The target is the sulfurtransferase TusB from unclassified Gammaproteobacteria.

Target sequence, possibly a single domain of the protein: MTLHIITRSDTQSQSIHHCLSFIGENDILLFIEDGTYCILNNALSKQMHDKNIQCYYLQADLVARGLTTTNNTKVVDYRAFVTLTENHHPSQTWG

Starting nanobody, numbered sequentially along the chain: DVQLQASGGGSVQAGGSLRLSCVASQNISYFILMGWYRQVPGSQRERVALILRKGIDYAGSVEGRFTISRDNAKNSIYLQMNNLKPEDSAVYYCRALARGVYWGQGTQVTVSS

The two are predicted to dock like this:
């Protein structure tokens, strides 16, 4: 079970698309920094939902960018983020 | 690939101080987090202190006594350990999250009563 961390938006980089081609069953996807802009891409959201991928967004980076969430959006604070990096090995960063 | 070089361990009496250093082989300004973990024989590694871009996290057992800091110009983090206790004796490991997870080799800290 791997934690995949996306740091760039879908308009800045192909990183999210490359990650989705490698992501495995029971892996977790976490958006931080400019990666949180991926929340605005409905096609990506549908793709991740259709693949049953667990996706999380770092709260501090959403707030810093003025991004809003829905009830279906999983948001983590810094403490939860640290715990994810400890419990899901190997962790990998895309961006 | 990232290499982490930890140093500064040693033996001290209870109440003493030590300063650990961890030097990275690459520019740490791009790292998502760095920090210190420790392990005593027979136990799992436990978190001691982490530094992120927007904050610092300490284990409750060391808060107020240990201080983590970062010097981006030297690609280094430090752990200032004050008022050391025998239960702080462990091998201390530097950890970084960058493109992946990287560990340094440990440095032994021994605190005698």
């Amino acid at each position: 079970m791997t934690l995949h961390i996306i740091t760039r938006s879908d308009t800045q980089s192909q990183s999210i698309h490359h990650c989705l081609s490698f992501i495995g069953e029971n892996d977790i996807l976490l958006f931080i920094e400019d990666g949180t802009y991926c929340i605005l891409n409905n096609a990506l959201s549908k793709q991740m939902h259709d693949k049953n991928i667990q996706c999380y967004y770092l709260q501090a980076d959403l707030v810093a960018r003025g991004l809003t969430t829905t009830n279906n959006t999983k948001v983590v604070d810094y403490r939860a983020f640290v715990t994810l990096t400890e419990n899901h090995h190997p962790s990998q960063t895309w961006g | 690939d990232v290499q982490l070089q930890a140093s500064g361990g040693g033996s001290v009496q209870a109440g003493g101080s030590l300063r650990l250093s961890c030097v990275a082989s690459q520019n740490i300004s791009y790292f998502i987090l760095m920090g210190w973990y420790r392990q005593v024989p027979g136990s799992q590694r436990e978190r001691v202190a982490l530094i992120l871009r927007k904050g610092i996290d300490y284990a409750g057992s060391v808060e107020g006594r240990f201080t983590i800091s970062r010097d981006n110009a030297k690609n280094s983090i430090y752990l200032q350990m004050n008022n050391l206790k025998p239960e702080d004796s462990a091998v201390y490991y530097c950890r970084a999250l960058a493109r992946g997870v990287y560990w340094g080799q440990g440095t032994q800290v021994t605190v005698s009563s």

All structures and effects on binding described here come from computational prediction, not from measurement.

In round 1, the predicted affinity conferred by I32K/L50R falls far short of that of the starting design. The binder's I32, in CDR1, originally rests against the target's I32, F81 and T93, while its L50, in CDR2, meets the target's V82. The variant cannot be placed reliably on the target. Both edits bring a positive charge to a largely nonpolar contact, where shedding water is likely to be costly, though their effects cannot be separated. The starting design remains the current lead.

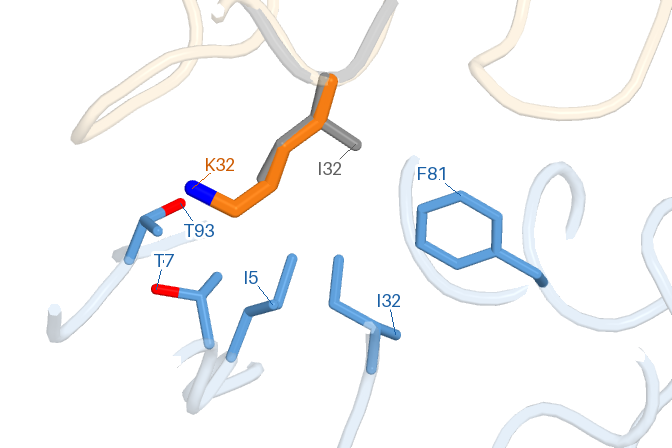
I32K, overlaid on the earlier pose, is shown by target I32, F81 and T93, with the old side chain gray, the new one orange and target residues blue. In every panel, a dashed line is a polar contact in that particular model; a bond that most other predictions lack is treated as absent in the text.

Round 2 tests R53A/L97Y, and the binder ends up with weaker predicted binding than the current lead. Its R53, in CDR2, forms a salt bridge with the target's E33, and its L97, in CDR3, leans on the target's helical T85. Alanine cannot make that bridge, and tyrosine may be too bulky for the space leucine fills. With no dependable model of the complex, either could be responsible. Neither edit is kept.

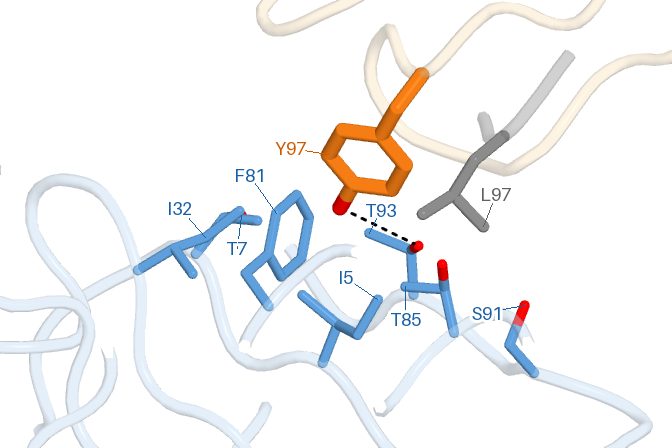
L97Y is shown with target F81, T85, S91 and T93.

With R53K/K54M introduced in round 3, computed affinity holds about steady. The binder's K53 only grazes the target's E33, so the salt bridge is gone despite the conserved charge. Next door in CDR2, M54 settles against the target's Y78, which the old lysine hardly reached. A nonpolar gain may offset a polar loss, or both may matter little. The current lead stands.

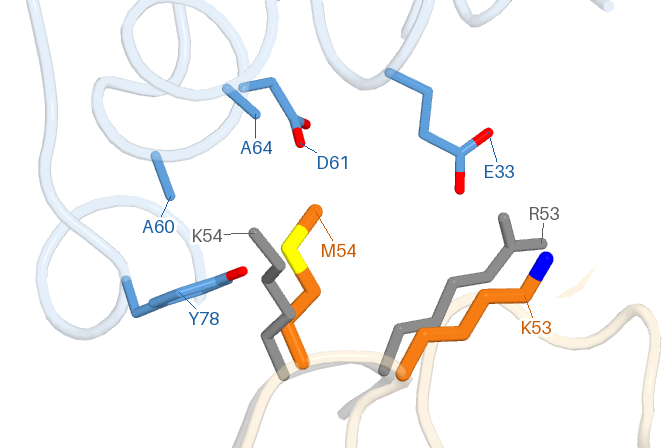
R53K and K54M are shown with target E33, D61 and Y78.

In round 4, the modeled complex suggests that L50F/R95Y leaves binding essentially unchanged. The binder's F50 covers the target's V82 as leucine did. In CDR3, R95 donated a hydrogen bond to the backbone of the target's T85, and Y95 also bonds to that threonine. The binder's framework R47 gains a hydrogen bond to the backbone of target R79 and contact with T83, while its L97 loses touch with T85. Both sites appear to accept a ring, but the pair is not adopted.

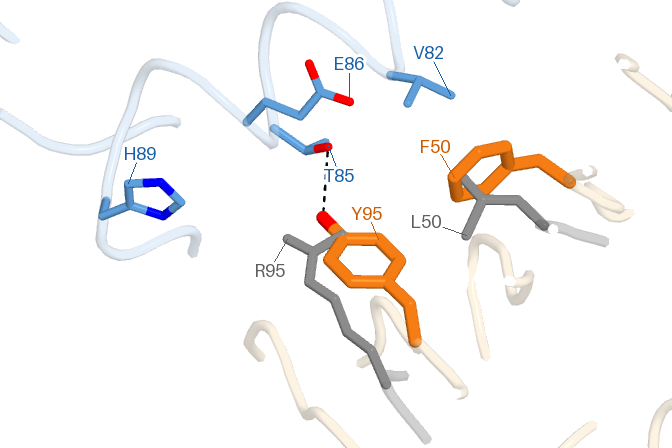
L50F and R95Y are shown with target V82, T85 and E86.

Round 5 brings R53L/K54R, which is expected to leave affinity for the target largely intact. The binder's L53 lies against the target's E33 without any charge pairing. Its R54 goes beyond the lysine's faint contact with target Y78 to form a salt bridge with D61, but also comes near the positive R65, which may cancel some benefit. As in round 3, the bridge from position 53 seems dispensable. The current lead is retained.

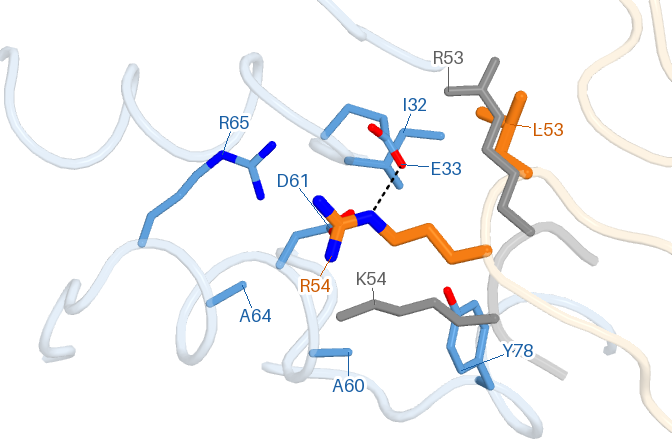
R53L and K54R are shown with target E33, D61, R65 and Y78.

Round 6 makes the edits K54R/A98S, and predicted affinity is roughly maintained. This time the binder's R54 merely brushes the target's A64 and Y78, so its bridge to D61 looks unreliable. In CDR3, S98 keeps the hydrogen bond that A98 made to the target's strand residue T93. That bond comes from the binder's backbone, which may explain why a small side-chain change passes unnoticed. Neither edit goes forward.

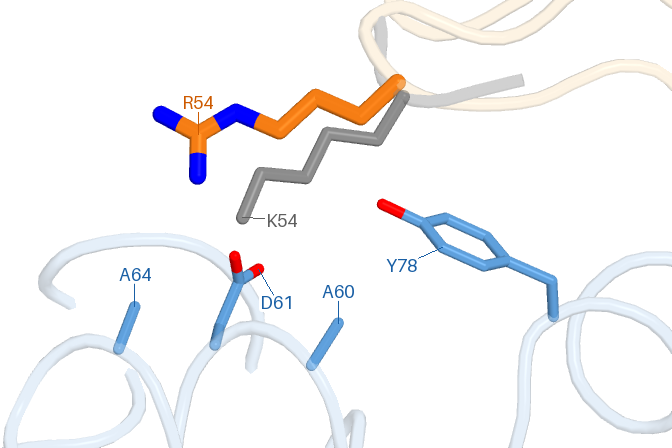
K54R is shown with target D61, A64 and Y78.

In round 7, the computed affinity conferred by I32T/L97E trails that of the current lead by a wide margin. No trustworthy binding arrangement emerges. Threonine at binder position 32 offers less nonpolar surface to the target's I32 and F81, and glutamate at 97 puts a charge where leucine met the target's T85. Weakening two hydrophobic contacts at once is a plausible cause, and the pair is dropped.

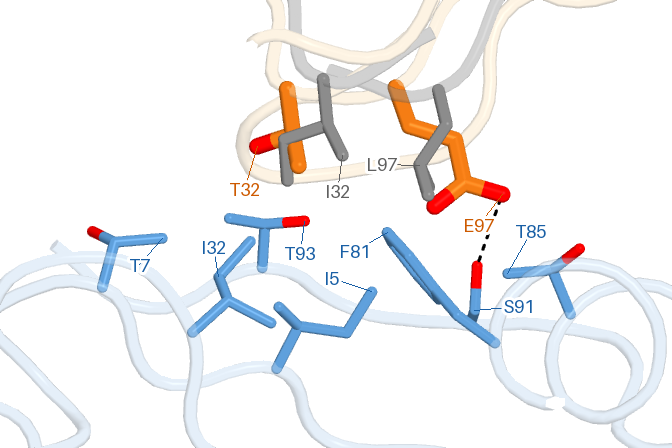
I32T and L97E are shown with target I32, F81, T85 and T93.

As for L52N/R99Y in round 8, the binder is predicted to bind less well. In the current lead, L52 of CDR2 lies against the target's aromatic Y78 and F81, and R99 of CDR3 makes a backbone-to-backbone hydrogen bond with the target's T93. The variant's placement is uncertain. A short, polar asparagine probably covers the rings poorly, while tyrosine could keep the backbone bond in principle but might disturb the loop. Both edits are set aside.

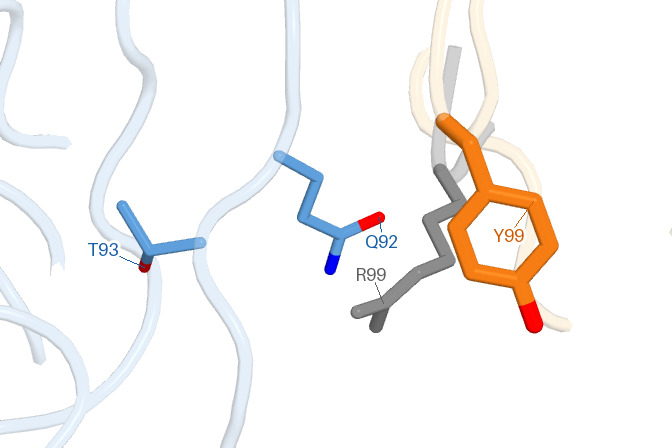
R99Y is shown with target Q92 and T93.

With R95K/A98G introduced in round 9, modeled affinity stays about level. The binder's K95 gives up arginine's hydrogen bond to the backbone of target T85 and only skims T85 and E86. Its G98 preserves the bond to target T93, as serine did, consistent with a contact that needs no side chain. The bond from position 95 apparently can be spared here. The current lead is unchanged.

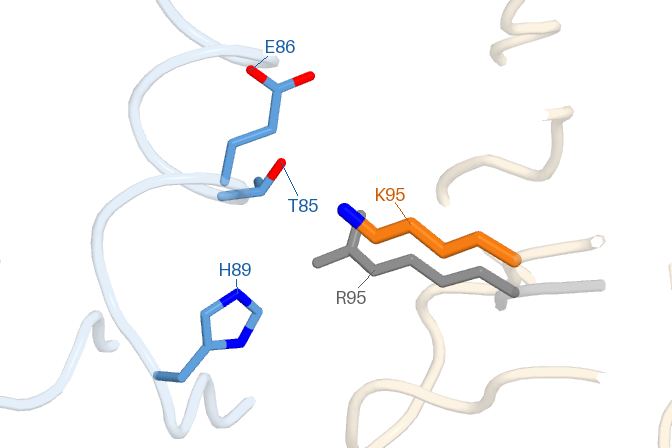
R95K is shown with target T85 and E86.

In round 10, modeling suggests that R53K/R95I loosens binding greatly. The edits alter the binder residues that bonded to the target's E33 and T85, and no convincing complex results. Because R53K was tolerated in round 3, suspicion falls on I95, although the combination could be at fault. Arginine, tyrosine and lysine are all long with polar tips, whereas a short, branched hydrocarbon may fit poorly beside the target's T85 and E86. The variant is discarded.

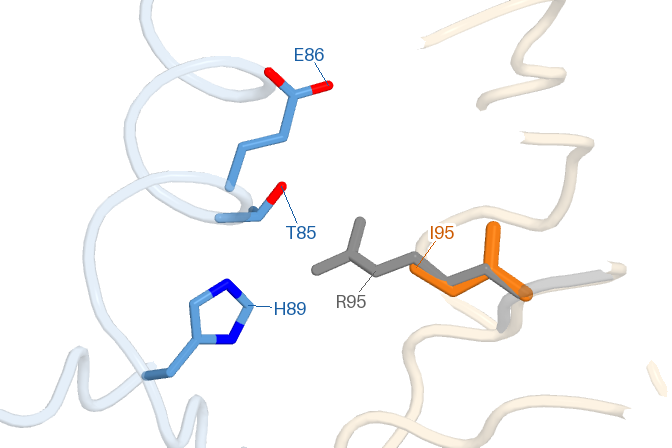
R95I, overlaid on the earlier pose, is shown with target T85, E86 and H89.

Round 11 tests I32V/L97Y, which is expected to lower affinity for the target. Valine trims the binder's contact with the target's I32, F81 and T93, and tyrosine again replaces the leucine beside target T85. The model cannot settle on a reliable position for the binder. L97Y has now appeared in two weaker variants, which hints that a large ring is unwelcome there, but it has not been tested alone. The starting design is still the current lead.

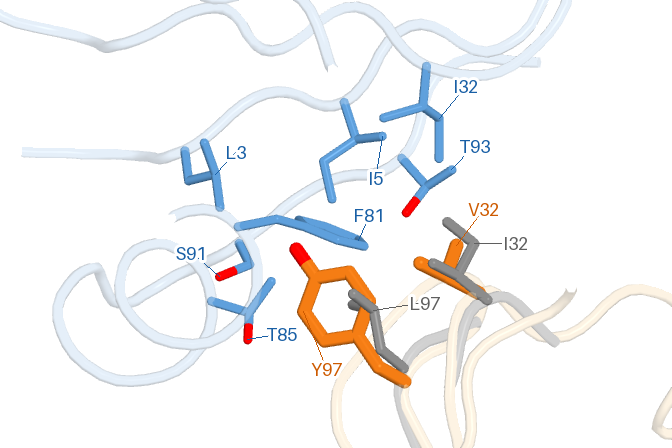
I32V and L97Y are shown with target I32, F81, T85 and T93.

Round 12 makes the edits L33I/L50F, and predicted affinity improves. In CDR1, the binder's L33 scarcely reached the target's T85, whereas I33 presses against F81. The binder's F50 keeps the contact with target V82, its Y58 gains a backbone hydrogen bond to target R79, and its L97 loses contact with T85. Isoleucine branches closer to the backbone than leucine, which may direct its bulk toward the aromatic ring. L50F brought no net gain in round 4, but it had a different partner then, so the credit cannot be divided. Both edits enter the current lead.

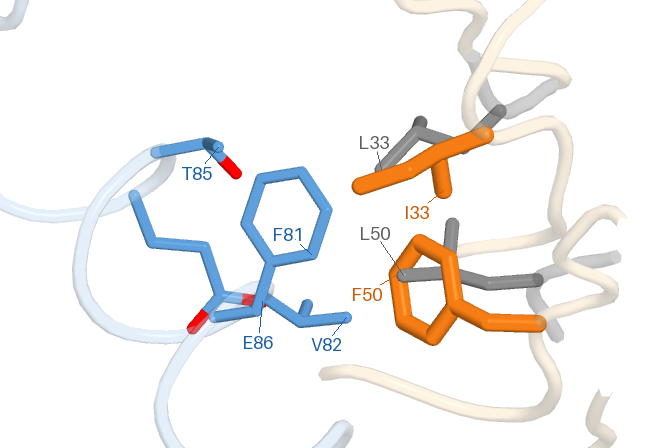
L33I and L50F are shown with target F81, V82 and T85.

In round 13, the predicted affinity conferred by I32Y/L52K exceeds that of the current lead. The binder shifts on the target. Its Y32 keeps contact with the target's I32 and F81, leaves T93, extends to L58, D61 and Y78, and hydrogen-bonds to D61. Tyrosine suits such a site, with a ring for the nonpolar surface and a hydroxyl for the acid. The binder's K52 still lies along target Y78 but leaves F81 and sits close to the like-charged R79.

In the new pose, the binder's I33 and R53 reach target Y78 and its L97 reaches V82, while its R47 leaves V82 and its R53 loses E33 altogether. The broad contact of Y32 is the likeliest source of the gain, though it is not isolated from K52. Both edits are carried forward.

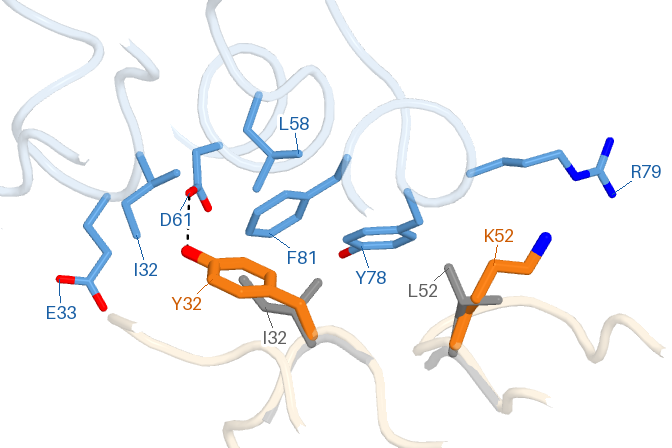
I32Y and L52K are shown with target I32, L58, D61, Y78, R79 and F81, with the old binder overlaid on the new pose.

As for Y32V/I33L in round 14, the binder ends up far weaker in predicted binding, with no reliable placement. Valine can neither span the surface that the binder's Y32 covers nor hydrogen-bond to the target's D61. The return to leucine also replaces I33, which by now touches the target's Y78, F81 and V82. The result supports the importance of this CDR1 pair without distinguishing between them. The current lead keeps Y32 and I33.

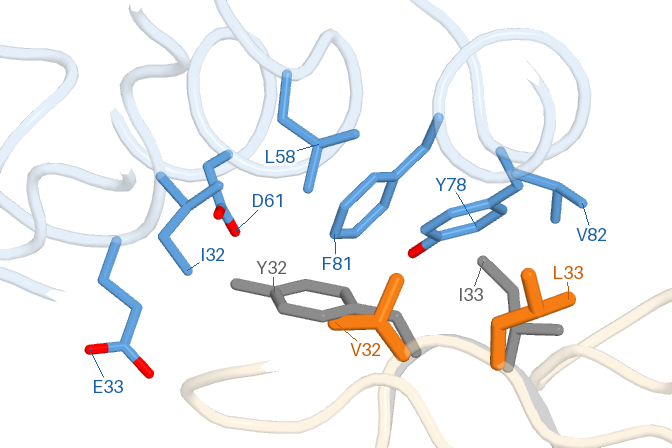
Y32V and I33L, overlaid on the earlier pose, are shown with target D61, Y78, F81 and V82.

With R95K/L97I introduced in round 15, computed affinity rises. In the current lead, the binder's R95 rests on the target's T85 and bonds to both its side chain and its backbone, whereas K95 keeps only the side-chain bond. The binder's I97 meets the same target residues as leucine, namely F81, V82 and T85. These contacts do not explain the gain, although a subtly better fit against the helix is possible. Both edits join the current lead.

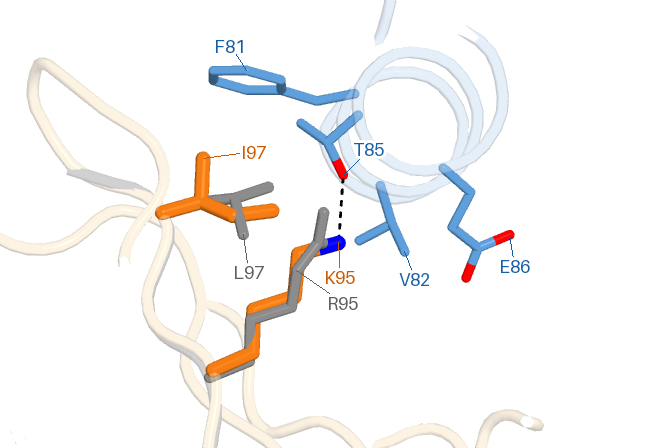
R95K and L97I are shown with target F81, V82, T85 and E86.

In round 16, the modeled complex suggests that F50I/K54R loosens binding relative to the current lead. The binder's I50 still touches the target's V82, while its R54 trades lysine's slight contact with Y78 for no lasting contact at all. Elsewhere, the binder's R53 gains a hydrogen bond to target Y78, and its R47 no longer lies snugly against E86. Since K54R appeared in neutral variants earlier, albeit before the pose shifted, isoleucine may simply fill position 50 less well than phenylalanine. The edits are not kept.

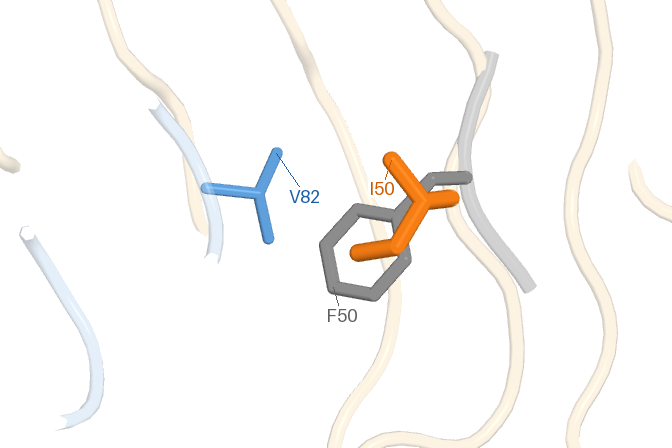
F50I is shown with target V82.

The best design overall is the one from round 15. It carries I32Y/L33I/L50F/L52K/R95K/L97I, has a confidently modeled interface and is predicted to bind far better than the starting nanobody.

Its sequence: DVQLQASGGGSVQAGGSLRLSCVASQNISYFYIMGWYRQVPGSQRERVAFIKRKGIDYAGSVEGRFTISRDNAKNSIYLQMNNLKPEDSAVYYCKAIARGVYWGQGTQVTVSS

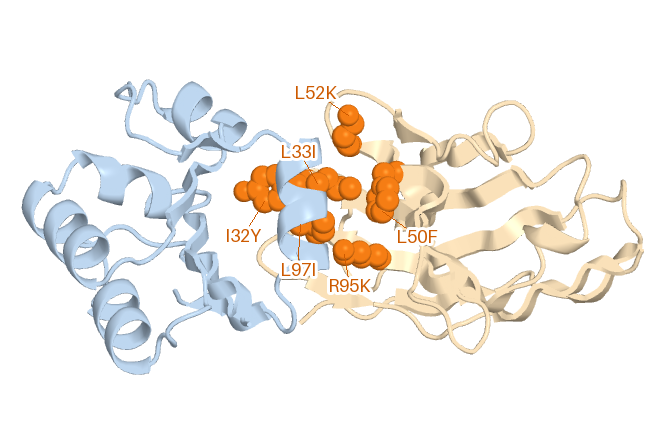
The whole final complex is shown with the target pale blue, the binder pale orange and the side chains that differ from the start as orange spheres.

The predictions favor a binder that covers the target's helical face at Y78, F81, V82 and T85 with well-fitted nonpolar side chains. On the binder, that means tyrosine at 32, reaching on to the target's I32, L58 and D61, with isoleucine at 33 and 97 and phenylalanine at 50. Position 52 seems to need enough length to lie along target Y78, and position 95 a long side chain with a polar tip near target T85.

Polar contacts surround this core in the final model. The binder's Y37 and R47 hold the target's E86, its D57 pairs with target R79, and its R99 bridges to target E33 while bonding through its backbone to T93. Of these binder residues, only R99 was ever edited, so their individual worth is uncertain. Binder positions 53, 54 and 98 appear more forgiving, at least in the starting pose.

The predictions disfavor variants with lysine, threonine or valine at binder position 32, arginine or isoleucine at 50, asparagine at 52, isoleucine at 95, and tyrosine or glutamate at 97. Every edit was made as part of a pair, so these preferences are inferences rather than isolated effects.